# Nanobody substitutions against an acyl carrier protein

The nanobody covers a largely helical surface of a bacterial acyl carrier protein, where leucines and aromatic residues lie among polar and acidic side chains. All structures and effects on binding described here come from computation, not from experiments.

Target sequence: MTQVDTSLSESIAKLIEQASSGLVTQQLALDERSNLLEKGFSSLSFLQLIDSIETTYGVYIDLEEDTTFLGRVSGIVRFLKEQNVE

Starting nanobody: EVQLLESGGGEVQPGGSLRLSCAASGFTFSDYDNSWYRQAPGKQREWVSTIDKSGATLYAESVKGRFTISRDNAKNTLYLQMSSLRAEDTAVYYCATEYFGNPGGEVVLKAYWGQGTLVTVKP

Modelled complex:
């Protein structure tokens, strides 16, 4: 993991904590052994997270496409890098 | 077989009100999260509001205090009460049903859309 990837992962973990009102902490969000739903993320938390990602990084997440990447920080990082976010 | 049919759109003056309806058939609406989205000309579709399976609600900041989402489970119908309408609210409004689950250990969020109903707020 490069320094850029570490910084982006920490930024996303913060958004995850905010979207769940602290239920999923930044440290828990970074634990890749389980997905966010298994950690207790609700559907409303996912919608808040999507809105936060779109706003923070200037991207669009199309719910008609595959959204399984939202389950882990690593998936979200991969998505953002494909959208040329650094 | 599965259908979402929006209605209630039309032209309205600034400050006016409209109530949108979405009738669901072929499935039980209350088993899912239900949402409203909108798409203004030349823009991406944007989320407006969601009511989840438990009845909890969430709103986009741009509509808080002006729009109210509700669901009548007996009628299998979703509503959006819009008030204090502004020109920037002009859009096609879409009803959506969202599947949310963890099949095979992967988070799945999938949306199914209606055809939309046009709301025009006159300048």
């Amino acid at each position: 993991m490069t320094q850029v990837d570490t910084s982006l992962s920490e930024s996303i973990a913060k958004l995850i904590e905010q979207a769940s009102s602290g239920l999923v902490t930044q440290q828990l969000a970074l634990d890749e052994r389980s997905n966010l739903l298994e950690k207790g993320f609700s559907s409303l938390s996912f919608l808040q997270l999507i809105d936060s990602i779109e706003t923070t990084y200037g991207v669009y997440i199309d719910l008609e496409e595959d959204t399984t990447f939202l389950g882990r920080v690593s998936g979200i990082v991969r998505f953002l890098k494909e959208q040329n976010v650094e | 077989e599965v259908q979402l049919l929006e209605s209630g759109g039309g032209e309205v003056q600034p400050g006016g009100s409209l109530r949108l309806s979405c009738a669901a058939s072929g499935f039980t609406f209350s088993d899912y999260d239900n949402s409203w989205y909108r798409q203004a000309p030349g823009k991406q579709r944007e989320w407006v509001s969601t009511i989840d399976k438990s009845g909890a609600t969430l709103y986009a900041e741009s509509v808080k205090g002006r729009f109210t989402i509700s669901r009548d489970n007996a009628k299998n119908t979703l509503y959006l009460q819009m008030s204090s309408l502004r020109a920037e609210d002009t859009a096609v409004y879409y009803c959506a049903t969202e599947y949310f689950g963890n099949p095979g250990g992967e988070v799945v969020l999938k949306a199914y859309w209606g055809q939309g109903t046009l709301v025009t707020v006159k300048p």

Numbering runs sequentially along each chain, without an antibody scheme. Each mutant alters the current lead, the best nanobody so far, whose binding loops are called CDR1, CDR2 and CDR3.

## Mutant 1

Problem: Asp33 in CDR1 hydrogen-bonds to target Ser43, while Glu98 in CDR3 grazes target Leu47 and Leu63. What follows from Asp33 to Asn plus Glu98 to Lys?

Solution: The pair is predicted to be damaging. No reliable binding pose emerges, and neither substitution can be blamed from this mutant alone.

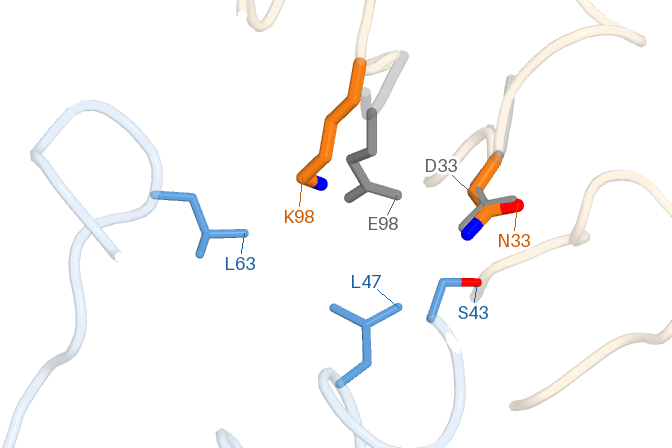
Asp33 to Asn and Glu98 to Lys overlaid on the lead's pose, with old side chains gray, new ones orange, and target Ser43, Leu47 and Leu63 blue. Throughout, dashed lines are the polar contacts of just the one model drawn; the text goes by what most predictions agree on, which may be fewer bonds.

## Mutant 2

Problem: In CDR3, Phe100 rests against target Leu37, Ser42, Ser43 and Phe46, and the Gly105 backbone hydrogen-bonds to target Asn35. How do Phe100 to Tyr and Gly105 to Lys fare together?

Solution: They are expected to reduce affinity. The nanobody's placement becomes uncertain, leaving the cause unresolved.

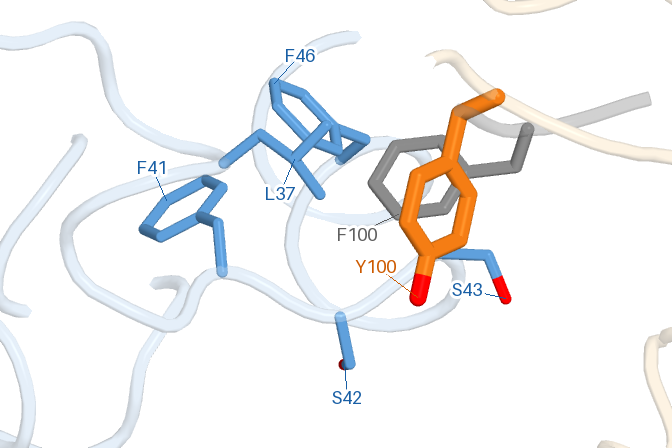
Phe100 to Tyr beside target Leu37, Phe41, Ser42, Ser43 and Phe46.

## Mutant 3

Problem: In CDR3, Val107 contacts target Asn35, Phe46 and Gly71, and Ala111 brushes target Leu63. What do Val107 to Gln and Ala111 to Tyr do?

Solution: The modelled interaction gets weaker, with no dependable pose. Lost nonpolar packing or crowding by tyrosine could be responsible.

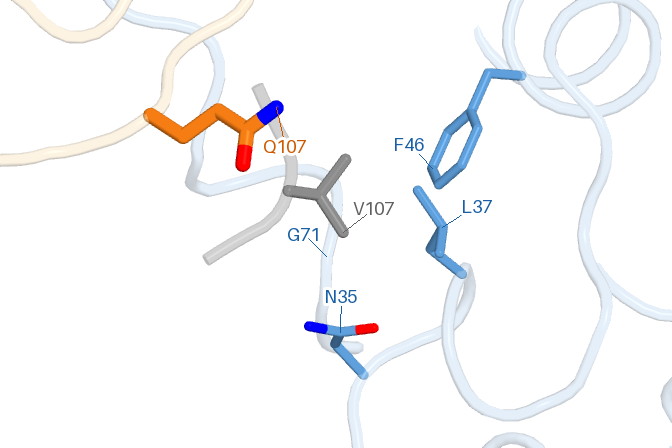
Val107 to Gln overlaid on the lead's pose, near target Asn35, Leu37, Phe46 and Gly71.

## Mutant 4

Problem: Asp52 in CDR2 lies against target Leu44. Does Asp52 to Glu matter?

Solution: It is predicted to destabilize the complex, and the pose is uncertain. Since the charge is unchanged, extra length is the likely cause.

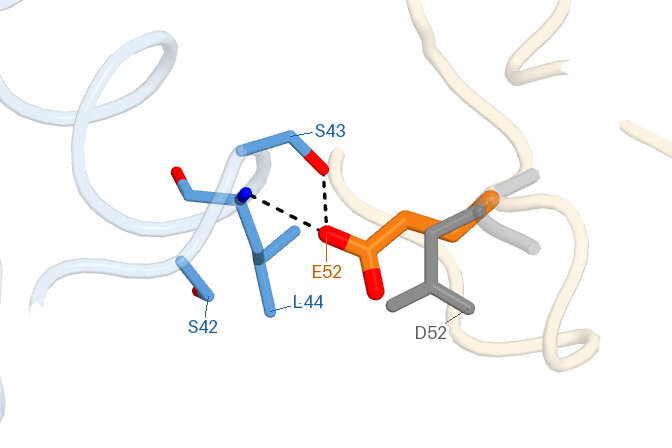
Asp52 to Glu beside target Ser42, Ser43 and Leu44.

## Mutant 5

Problem: Gly105 hydrogen-bonds through its backbone to target Asn35. What comes of Gly105 to Glu?

Solution: Glutamate is predicted to be tolerated, and the lead stands. The bond survives, presumably because it needs no side chain. Binder Val107 gains contacts, while binder Phe100 and Asn102 lose some.

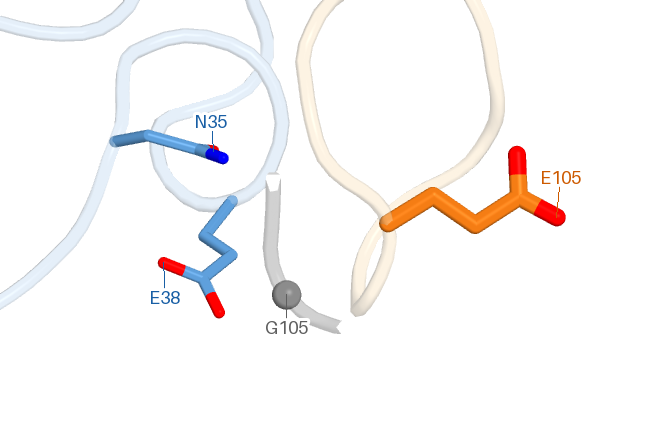
Gly105 to Glu near target Asn35 and Glu38.

## Mutant 6

Problem: Ala56 in CDR2 only just reaches target Leu44. How does Ala56 to Met compare?

Solution: The substitution is predicted to be neutral and is not kept. Methionine also merely grazes that leucine, so its length apparently adds little.

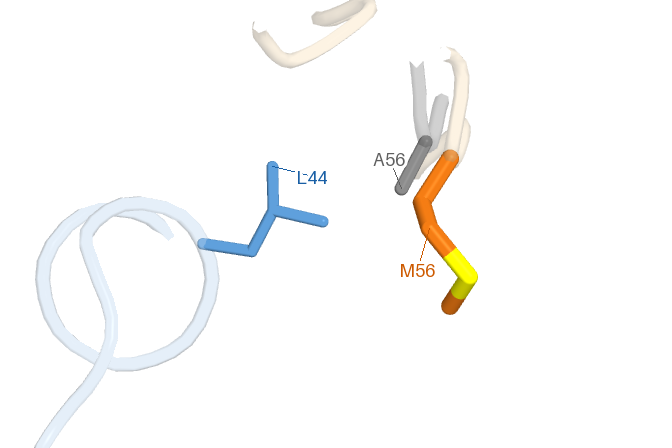
Ala56 to Met near target Leu44.

## Mutant 7

Problem: Asp33 hydrogen-bonds to target Ser43. What does Asp33 to Asn do alone?

Solution: It is predicted to be tolerated, without displacing the lead. The amide preserves the bond, suggesting that charge is unnecessary here and implicating Lys98 in Mutant 1.

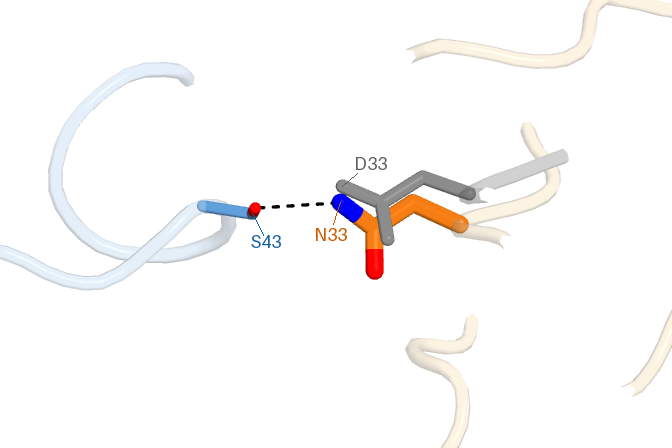
Asp33 to Asn beside target Ser43.

## Mutant 8

Problem: Leu58 in CDR2 sits against target Leu44. What is the effect of Leu58 to Ala?

Solution: Alanine is expected to enhance affinity, and this mutant becomes the current lead. Ala58 meets target Leu44 and Gln48, and the binder's framework Trp47 also reaches that glutamine. A smaller side chain probably lets the surfaces settle closer.

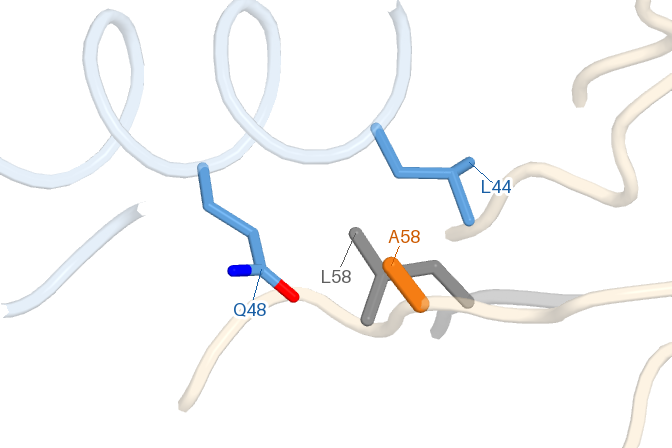
Leu58 to Ala beside target Leu44 and Gln48.

## Mutant 9

Problem: Val108 in CDR3 skims target Thr67. What does Val108 to Ile bring?

Solution: The predicted effect is neutral, so valine stays. Isoleucine touches target Thr67 and Thr68, probably too lightly to matter.

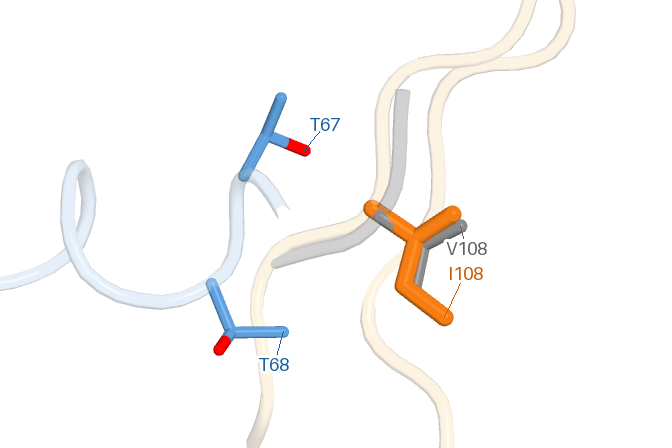
Val108 to Ile near target Thr67 and Thr68.

## Mutant 10

Problem: Phe100 contacts target Leu37, Ser43 and Phe46. What happens with Phe100 to Asp?

Solution: Aspartate is predicted to be tolerated, though it is not adopted. It retains only a faint contact with target Ser43. Binder Leu109 now meets target Phe46, which may compensate.

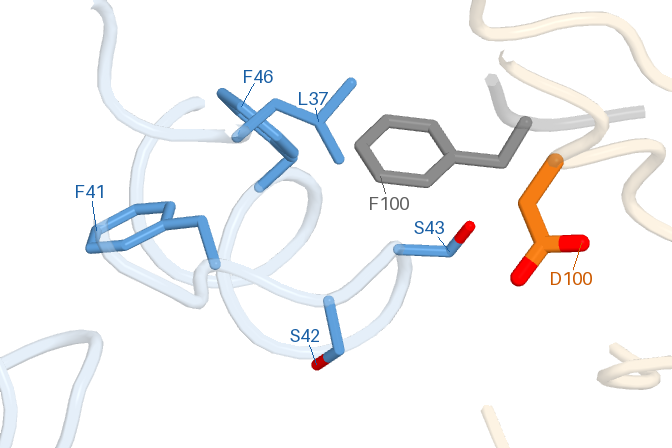
Phe100 to Asp with target Leu37, Phe41, Ser42, Ser43 and Phe46.

## Mutant 11

Problem: Ala58 rests on target Leu44 and Gln48. How does Ala58 to Trp fare?

Solution: The modelled interaction gets much weaker, and no convincing pose remains. Given alanine's advantage over leucine, the indole is probably too bulky.

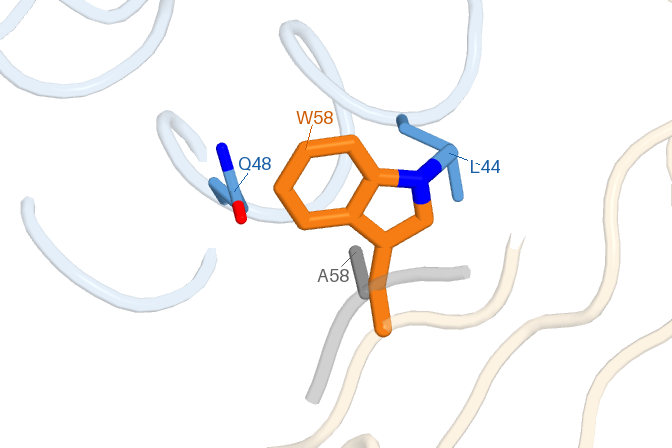
Ala58 to Trp beside target Leu44 and Gln48.

## Mutant 12

Problem: Asp52 touches the nonpolar target Leu44. What results from Asp52 to Phe?

Solution: Phenylalanine is predicted to be strongly deleterious. The nanobody cannot be placed reliably, perhaps because the ring lacks room.

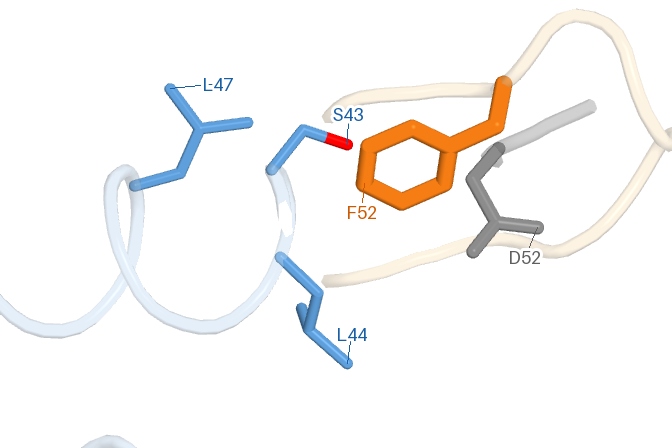
Asp52 to Phe near target Ser43, Leu44 and Leu47.

## Mutant 13

Problem: Glu98 makes glancing contact with target Leu47. What does Glu98 to Ile do?

Solution: It is predicted to stabilize the complex and joins Ala58 in the current lead. Ile98 nestles against target Leu47, while binder Val107 and Ala111 gain contacts with target Leu37 and Leu63, respectively. This patch seems to prefer hydrocarbon to either charge.

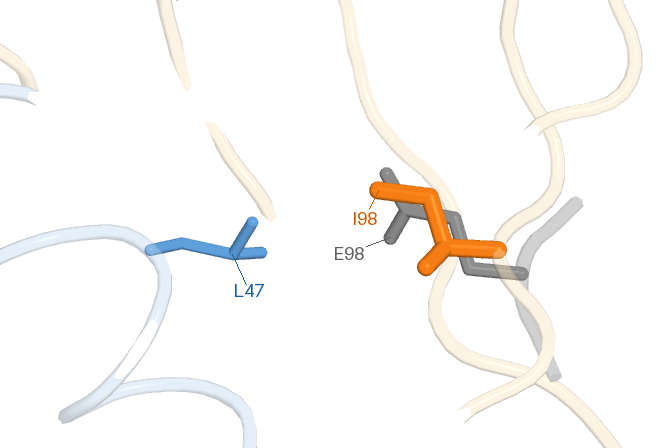
Glu98 to Ile beside target Leu47.

## Mutant 14

Problem: Asp52 still adjoins target Leu44. What about Asp52 to Trp?

Solution: Tryptophan is expected to reduce affinity sharply. It contacts target Ser42 and Leu44, but binder Gln44 leaves target Tyr60, and binder Arg45 loses its salt bridge to target Glu64. The added bulk may shift the whole nanobody.

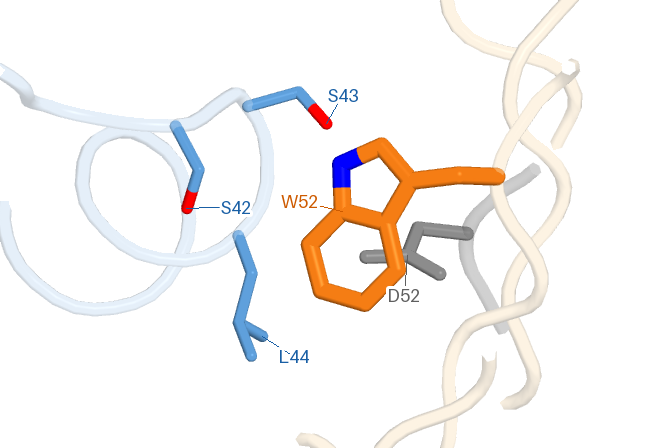
Asp52 to Trp with target Ser42, Ser43 and Leu44.

## Mutant 15

Problem: Thr57 in CDR2 brushes target Leu44. Does Thr57 to Ile make a difference?

Solution: The modelled interaction hardly changes, and threonine stays. Isoleucine's contact is just as marginal, which probably explains why.

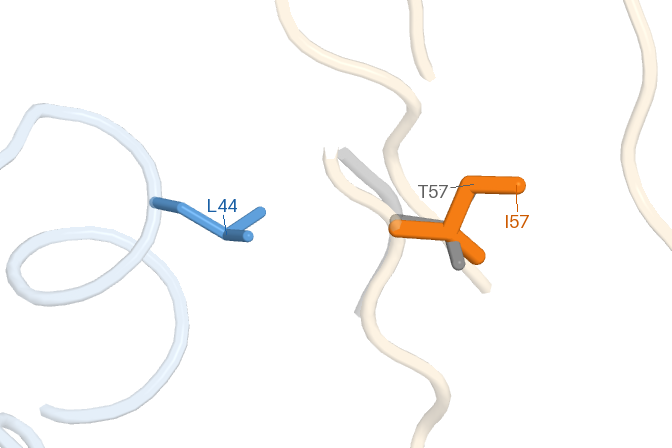
Thr57 to Ile near target Leu44.

## Mutant 16

Problem: In the current lead, Phe100 covers target Leu37, Ser42, Ser43 and Phe46. How does Phe100 to Tyr perform alone?

Solution: It is predicted to be neutral and is not retained. Tyrosine keeps those contacts and hydrogen-bonds to the target's Phe41 backbone, but packing lost by binder Ile98 and Val107 may offset this. Lys105 becomes the likelier culprit in Mutant 2, although the lead has changed since.

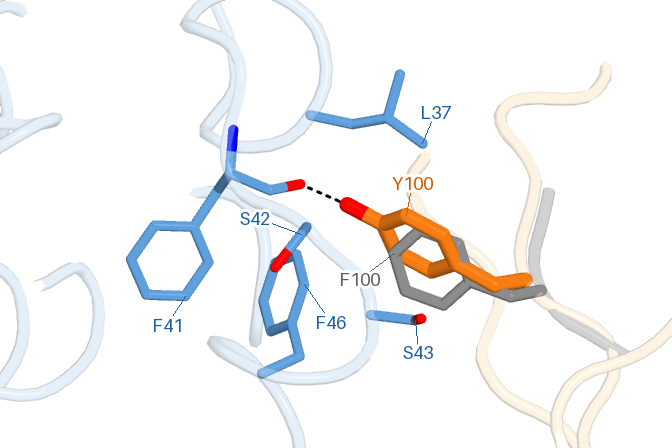
Phe100 to Tyr with target Leu37, Phe41, Ser42, Ser43 and Phe46.

## Mutant 17

Problem: Ala56 grazes target Leu44, and Phe100 contacts target Leu37, Ser42, Ser43 and Phe46. What follows from Ala56 to Val plus Phe100 to Leu?

Solution: The pair is predicted to be beneficial and is carried forward. Val56 settles against target Leu44, and Leu100 keeps the ring's partners. Binder Asn102 gains a hydrogen bond to target Glu38, though binder Arg45 loses its salt bridge. Closer packing may explain the gain, but neither substitution can be credited alone.

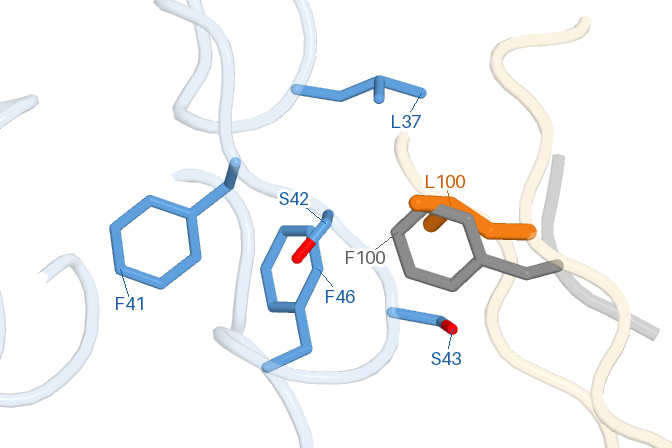
Phe100 to Leu beside target Leu37, Phe41, Ser42, Ser43 and Phe46.

## What the target wants

Mutant 17 is the best design overall. It carries Ala56 to Val, Leu58 to Ala, Glu98 to Ile and Phe100 to Leu, and its modelled interaction is much stronger than the starting nanobody's, with a confidently predicted interface.

Final nanobody: EVQLLESGGGEVQPGGSLRLSCAASGFTFSDYDNSWYRQAPGKQREWVSTIDKSGVTAYAESVKGRFTISRDNAKNTLYLQMSSLRAEDTAVYYCATIYLGNPGGEVVLKAYWGQGTLVTVKP

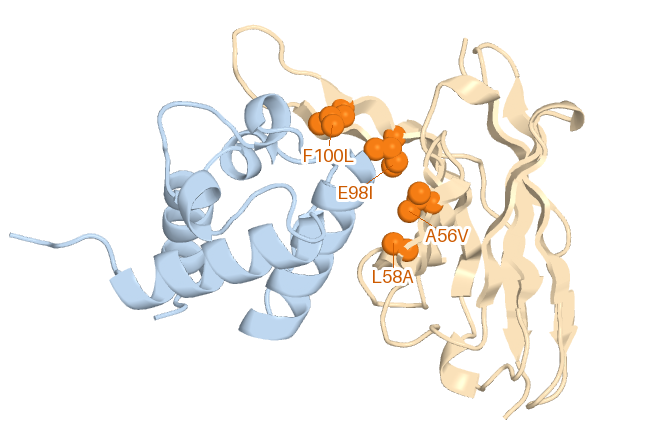
The final complex, with the target pale blue, the binder pale orange and side chains that differ from the start as orange spheres.

The predictions favor compact nonpolar side chains around target Leu44 and Leu47: alanine at binder position 58, isoleucine at 98, and valine at 56 when paired with leucine at 100. Position 100 is permissive and needs no aromatic ring. Binder Val107 and Leu109 cover target Phe46, while binder Trp47 spans target Leu47, Gln48 and Asp51.

Hydrogen bonds surround this packing. Binder position 33 can offer Asp or Asn to target Ser43, binder Asn102 and the Gly105 backbone engage target Asn35, and binder Trp113 bonds to target Glu64.

The predictions argue most clearly against enlarging binder Asp52 or placing bulk at 58. Lysine at 98 or 105, and Gln107 with Tyr111, also look unfavorable in the binder, although that evidence comes from paired substitutions.